The target is the condensin complex subunit 1 C-terminal domain-containing protein from Percomorphaceae.

Target sequence: MNEKGAQNLNEELMVKHLHTLGVVSLHCPAEVGKRTVLLVESLLTVHSDKLAECPEELPALLSLSQFKENSLPCRVKAHAVITLGKLCLQHEELVQKYLPVFARELEVGTEVAVRNNLVVIMCDLCVRYTTIVDHYIPNISACLRDNEAVIREQTLIMLTNLLQVGIVL

Starting minibinder sequence: QSKKYSKAGIQILAKILQIASELLKALKASDDDDDDDDDEFKKRLKKLIKLLKEFLIKKFGKPGEKVIDRILN

In silico complex, binder last:
């Protein structure tokens, strides 16, 4: 097995674990601790080189201002965003912490799959935490002018759904 | 009912309406569009604009009508 084959296997394992963690966090929210949140957060905020050197040594508390460029595959980062969003659905304090970061990444993020998942997660959070997320509706609506057609279409669908269920206002 | 809605709420809906309206105008100006996906997008965009207008009128009355007139005229 060459290096490319091993790297693809690691990517698939990471995505599978992130998916499983997201499902567990929704079904069994008490089973997901602060350390799990910090691990998922670290996939988006630190260079992958540090994770490879000291995976067990995680920051006790990260102050996020934005996602950071790293060498992790885009697919892993896109799944990490979904998992973090699912964690936010169960923990209101995480919503207040991460929502400004999500909104900034919608504005300045370079990866289409990550932006697409952010639109979905922010709208899902709006259904549950309407008064908090309402302030970020303009950030979501700006995605109607995204350079990528898939983002424009996703945003249009999600905003229409929010209006149909009366969540906005 | 409309008295409970903040000034920020009407401004948010107005901004969404403005963006959607400008995008629809830009798509209509592109007459060499043969893509069926663009036709579906235009249809959904028109639906969003319709819903926004209905919400503005129902929730805000005359102020909502003024917002619609300002943005669409």
């Amino acid at each position: 097995m060459n290096e490319k084959g091993a790297q693809n296997l690691n990517e698939e394992l990471m995505v599978k674990h992130l998916h499983t963690l997201g499902v567990v966090s929704l079904h069994c929210p008490a089973e997901v601790g602060k350390r799990t949140v910090l691990l998922v957060e670290s996939l988006l905020t630190v260079h992958s080189d540090k994770l490879a050197e000291c995976p067990e040594e995680l920051p006790a508390l990260l102050s996020l201002s934005q996602f950071k460029e790293n060498s992790l595959p885009c697919r892993v980062k896109a799944h990490a965003v979904i998992t973090l969003g699912k964690l936010c659905l169960q923990h209101e304090e995480l919503v207040q912490k991460y929502l400004p970061v999500f909104a900034r990444e919608l504005e300045v993020g370079t990866e289409v799959a990550v932006r697409n998942n952010l639109v979905v997660i922010m709208c899902d959070l709006c259904v549950r935490y309407t008064t908090i997320v309402d302030h970020y509706i303009p950030n979501i609506s700006a995605c109607l002018r995204d350079n990528e057609a898939v983002i424009r279409e996703q945003t249009l669908i999600m905003l229409t759904n929010l209006l149909q269920v009366g969540i906005v206002l | 009912q409309s008295k409970k809605y903040s000034k920020a709420g009407i401004q948010i809906l107005a901004k969404i309406l403005q963006i959607a309206s400008e995008l629809l105008k830009a798509l209509k100006a592109s007459d060499d569009d043969d893509d069926d996906d663009d036709d579906e997008f235009k249809k959904r965009l028109k639906k969003l604009i319709k819903l926004l207008k209905e919400f503005l009128i129902k929730k805000f009355g005359k102020p909502g009508e003024k917002v619609i007139d300002r943005i669409l005229n």

All structures and binding effects here come from computation, not measurement.

The first variant puts aspartate in place of Glu22 in the binder's helix 1 and tryptophan in place of Leu45 in helix 2. Versus the starting design, the initial reference, it is probably the weaker binder. Glu22 forms a salt bridge with target Arg145, and Leu45 rests on target Leu156. The variant cannot be placed reliably, so shorter reach and excess bulk are only possible explanations.

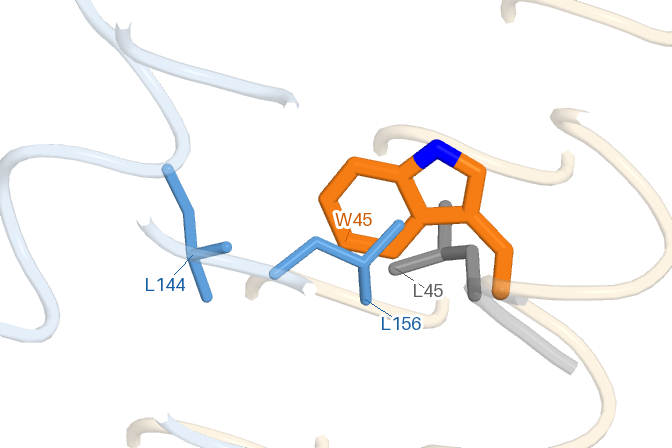
Tryptophan (orange) in place of Leu45 (gray), with target Leu144 and Leu156 (blue). These views use one predicted model apiece and draw its polar contacts as dashes; the text counts only contacts that most of the models share.

Entry for tyrosine in place of both Ile12 and Ile16, in helix 1. Predicted verdict: a severely impaired binder. Both isoleucines touch target Ile137, with Ile12 also meeting target Pro138 and Ile16 target Ser141. No trustworthy arrangement emerges for the tyrosines, whose rings may be too large to fit together here.

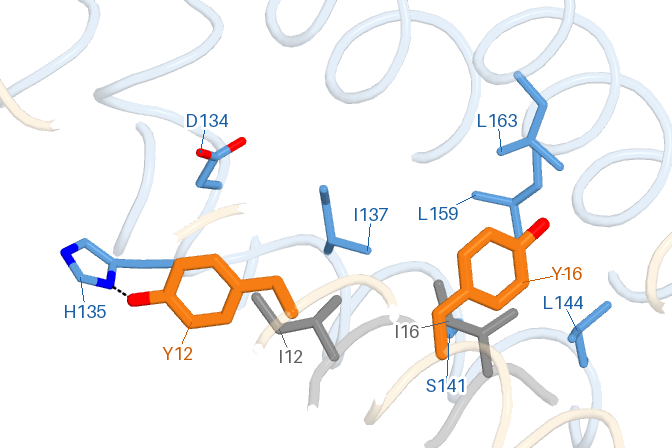
Tyrosines in place of Ile12 and Ile16, with target residues including Ile137 and Ser141.

In the model, alanine in place of Gly9 and valine in place of Leu24 (helix 1), with asparagine in place of Arg44 (helix 2), render the binder about as sticky as before. Ala9 settles against target Leu169, while position 24 stays off the interface. Asn44 keeps target Leu156 but loses target Ile157 and the salt bridge to Glu153, suggesting that the bridge is dispensable or compensated. The reference stands.

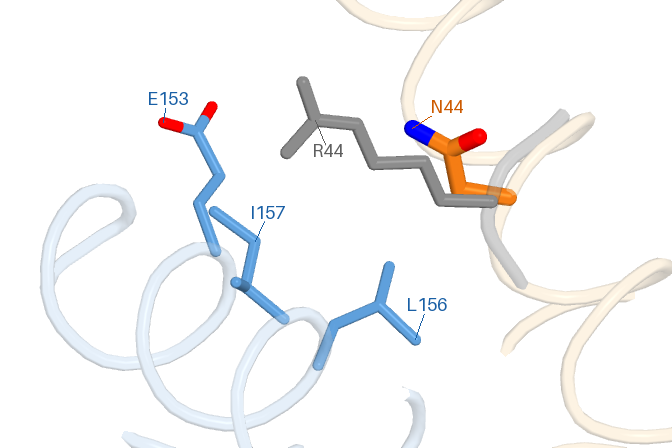
Asparagine in place of Arg44, with target Glu153, Leu156 and Ile157.

With arginine in place of Lys59 in helix 2, the complex is predicted to be about equally stable. Either positive side chain only grazes target Leu169. Binder Phe55 gains a contact with that leucine, to no evident benefit, and the mutation is dropped.

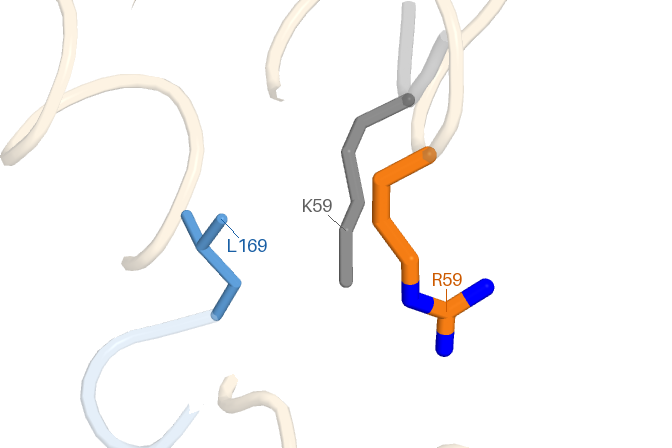
Arginine in place of Lys59, with target Leu169.

What arginine in place of Ala8 (helix 1), glycine in place of Asp34 (a loop) and isoleucine in place of Phe55 (helix 2) do, basically, is boost predicted binding greatly. Where alanine has no lasting partner, Arg8 forms a salt bridge with target Asp134 and both hydrogen-bonds to and leans on target His135. Ile55 sits against target Leu163, which phenylalanine only brushes, and position 34 remains unengaged. New polar bonds and a closer hydrophobic fit may both contribute. This variant becomes the reference.

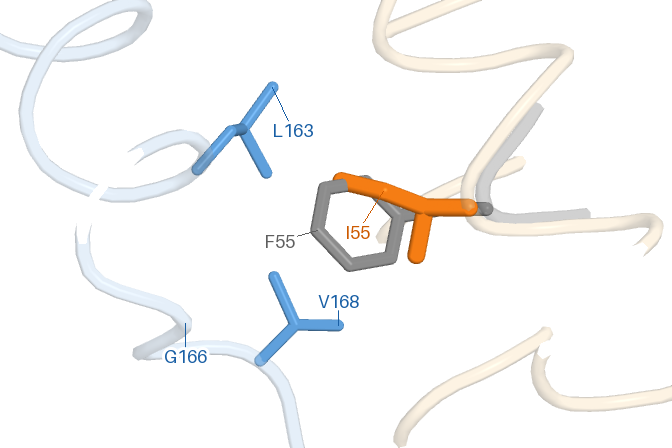
Isoleucine in place of Phe55, with target Leu163, Gly166 and Val168.

Versus this reference, the variant with methionine in place of Ile16 in helix 1 is probably the stronger binder. The side chain trades target Ile137 for target Leu159, while binder Arg44 loses target Ile157. Long and flexible, methionine plausibly reaches across this hydrophobic patch without the bulk of the earlier tyrosine. Met16 is carried forward.

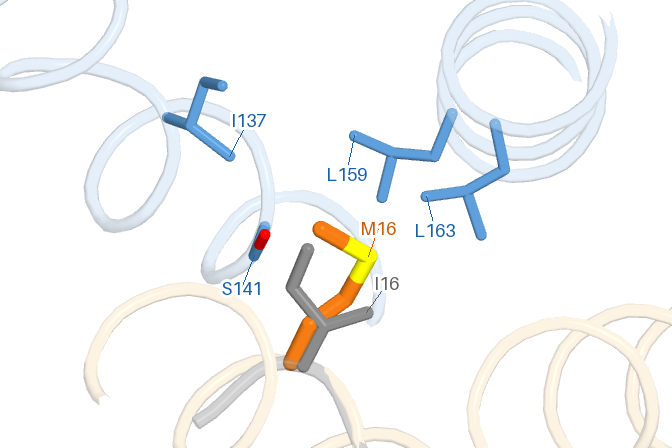
Methionine in place of Ile16, with target Ile137, Ser141, Leu159 and Leu163.

Entry for isoleucine in place of Arg8 and valine in place of Ile12, in helix 1. Predicted verdict: an equivalent binder. Ile8 exchanges arginine's polar bonds for hydrophobic contact with target Ile137 and Leu162. Val12 keeps target Asp134 and Ile137 but loses Pro138 and Leu169. The binder shifts, its Lys15 and Met16 gaining contacts as Ile19 loses some, so the effects may cancel. Neither mutation is kept.

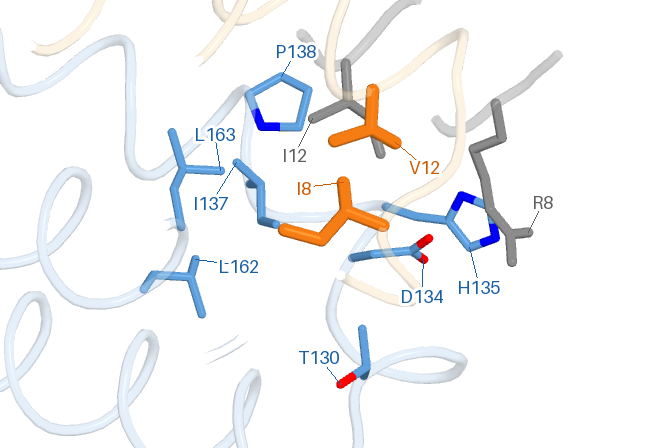
Isoleucine in place of Arg8 and valine in place of Ile12, with target residues including Asp134, Ile137 and Leu162.

Asparagine in place of Arg44 and tyrosine in place of Leu48, both in helix 2, render the modelled binder stickier toward the target. Tyr48 retains target Leu156, Leu159 and Thr160 and adds Leu163, while Asn44 only skims target Leu156. Binder Met16 gains target Ile137 and Leu163, and binder Lys15 gains target Pro138. The ring's broader coverage is a plausible cause, though its effect is not isolated. Both mutations enter the reference.

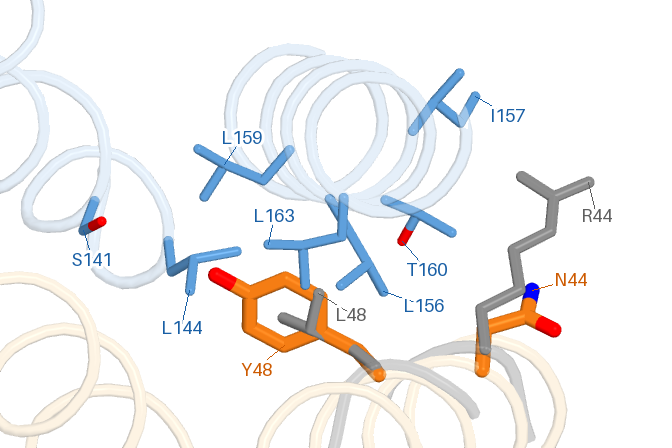
Asparagine in place of Arg44 and tyrosine in place of Leu48, with target residues including Leu156 and Leu163.

With tyrosine in place of Ser6 (a loop), aspartate in place of Lys15 (helix 1) and methionine in place of Tyr48 (helix 2), the complex is predicted to be less stable. Tyr6 finds no steady partner, Asp15 lets go of target Pro138, and Met48 loses target Leu159 and Thr160. Thinner packing along both helices could explain the decline.

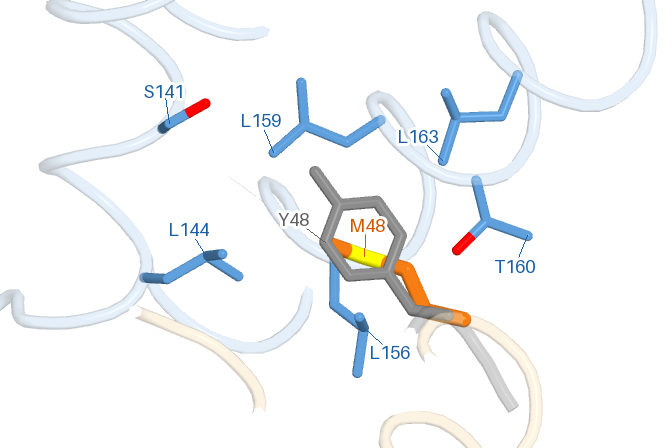
Methionine in place of Tyr48, with target residues including Leu159 and Thr160.

What phenylalanine in place of Leu13 and valine in place of Ile19 do in helix 1 is leave expected binding much as it was. Phe13 adds target Leu163 to its contact with Leu169, but binder Met16 loses Leu163. Val19 moves from target Ser141 to Leu144. Packing seems merely redistributed, and the reference stays.

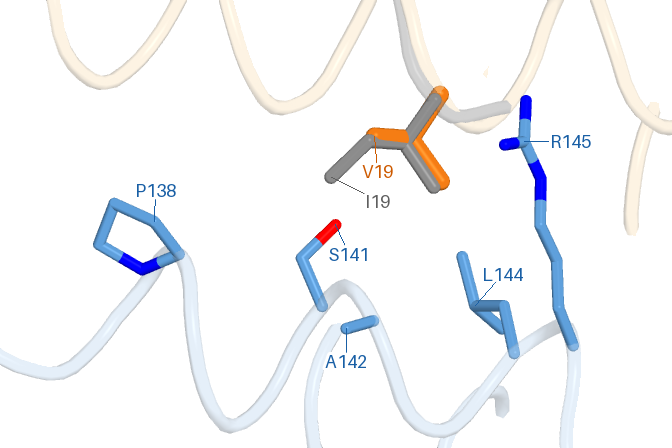
Valine in place of Ile19, with target residues including Ser141 and Leu144.

Versus the reference, the variant with arginine in place of Lys15 (helix 1), tyrosine in place of Phe41 and lysine in place of Leu51 (both helix 2) is probably the weaker binder. All three keep their partners, and Tyr41 adds a hydrogen bond to the backbone of target Leu144, though binder Met16 loses target Leu163. The contacts explain little; holding the charged Lys51 against hydrophobic target Leu163 may be costly.

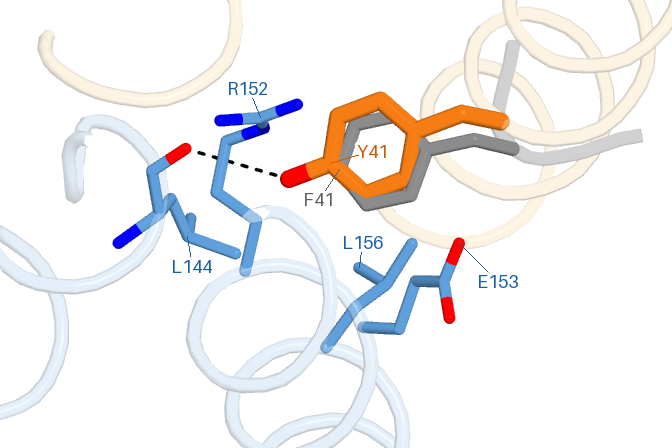
Tyrosine in place of Phe41, with target Leu144, Arg152, Glu153 and Leu156.

Entry for alanine in place of Arg8 (helix 1) and phenylalanine in place of Tyr48 (helix 2). Predicted verdict: a greatly impaired binder. Phe48 keeps all of tyrosine's partners, whereas Ala8 forfeits the bonds to target Asp134, His135 and the Thr131 backbone. Binder Ile12 and Leu13 also lose target Leu169. Unlike the earlier isoleucine at position 8, alanine offers no replacement packing, which may account for the drop.

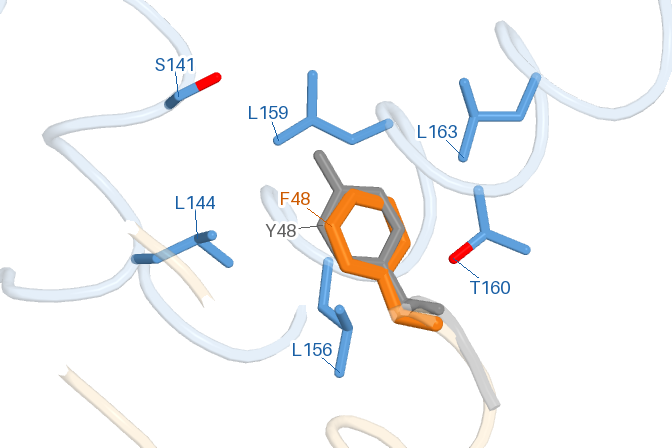
Phenylalanine in place of Tyr48, with target residues including Leu156 and Leu163.

Valine in place of Leu23 (helix 1), with lysine in place of Glu40 and phenylalanine in place of Tyr48 (helix 2), renders the modelled binder no more or less sticky. Val23 still meets target Leu144, position 40 stays unengaged, and Phe48 again preserves the ring's contacts. The hydroxyl therefore looks dispensable, pointing to Ala8 as the previous variant's main liability. The reference is unchanged.

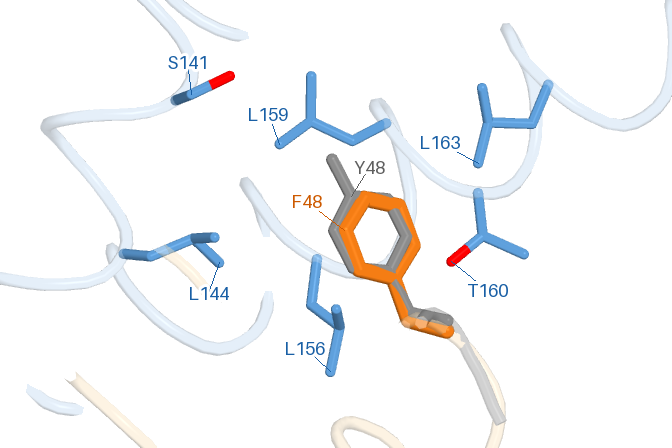
Phenylalanine in place of Tyr48, with target residues including Leu144, Leu159 and Thr160.

With valine in place of Ala20 in helix 1, the computed complex is far less stable. Both residues only graze target Leu144, so the contacts do not explain this. Branched valine may crowd a tight space or favor the helix less than alanine does.

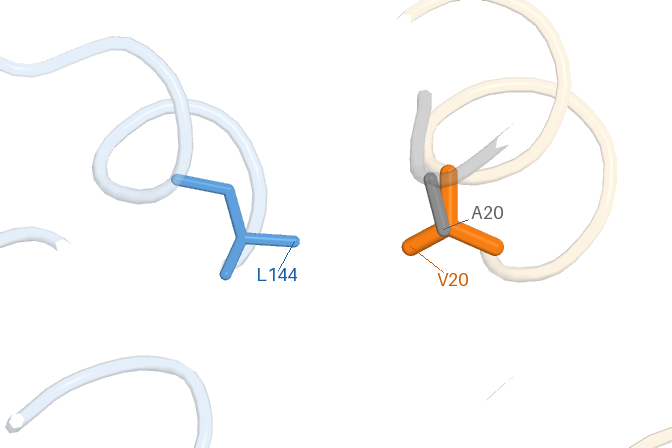
Valine in place of Ala20, with target Leu144.

What arginine in place of Lys59 does in helix 2 of the current reference is leave predicted binding essentially unchanged. It brushes target Ile167 and Val168 as well as Leu169, but engages none firmly, and binder Met16 loses target Leu163. Lysine stays.

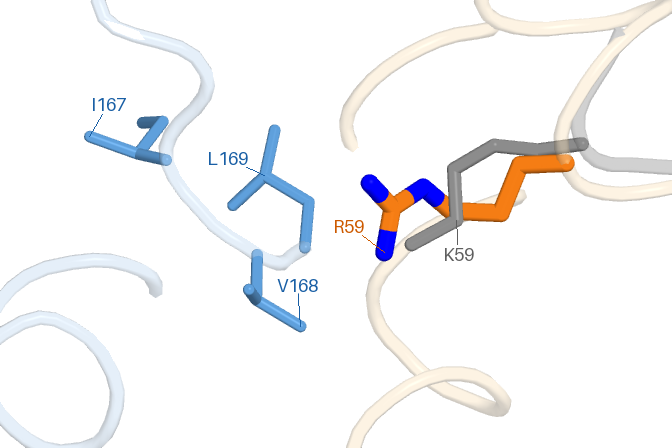
Arginine in place of Lys59, with target Ile167, Val168 and Leu169.

Versus the reference, the variant with alanine in place of both Gly9 (helix 1) and Asp38 (helix 2), plus arginine in place of Lys66 (helix 3), is probably an equally good binder. Ala9, Ile12 and Leu13 turn from target Leu169 to Val168, while binder Lys59 picks up Leu169, apparently an even trade. Positions 38 and 66 stay clear of the target. None of these mutations is kept.

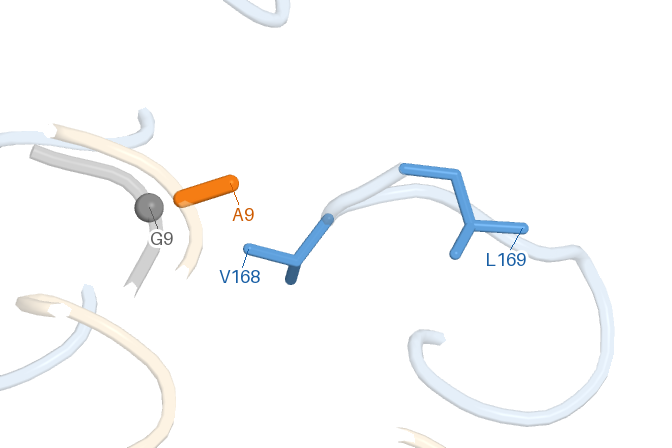
Alanine in place of Gly9, with target Val168 and Leu169.

The best design carries Arg8, Met16, Gly34, Asn44, Tyr48 and Ile55, and is predicted to bind far better than the start, with a confidently modelled interface.

Final sequence: QSKKYSKRGIQILAKMLQIASELLKALKASDDDGDDDDDEFKKNLKKYIKLLKEILIKKFGKPGEKVIDRILN

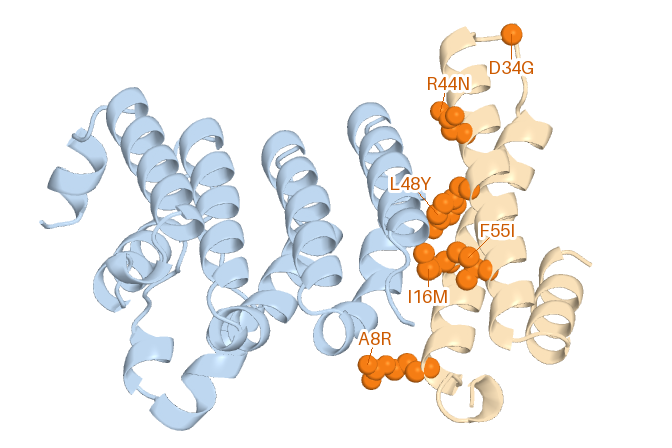
The final complex, with the target pale blue, the binder pale orange and side chains that differ from the start as orange spheres.

The predictions favor two binder helices presenting a hydrophobic face edged with polar bonds. On helix 1, that means arginine at position 8 for target Asp134 and His135, although hydrophobic packing may substitute, and flexible methionine at 16 between target Ile137 and Leu163. Aliphatic side chains suit positions 12, 19 and 23, while Glu22 pairs with target Arg145. On helix 2, the predictions favor an aromatic ring at 48 spanning target Leu156, Leu159, Thr160 and Leu163. Binder Phe41 and Leu45 cover target Leu156, and binder Leu51, Leu52 and Ile55 surround target Leu163.

The clearest things to avoid are valine at binder position 20 and, by inference, alanine at 8. Paired tyrosines at 12 and 16 also fare very poorly. Aspartate at 15 or 22, tryptophan at 45, methionine at 48 and lysine at 51 are suspect, though each is seen only alongside other mutations.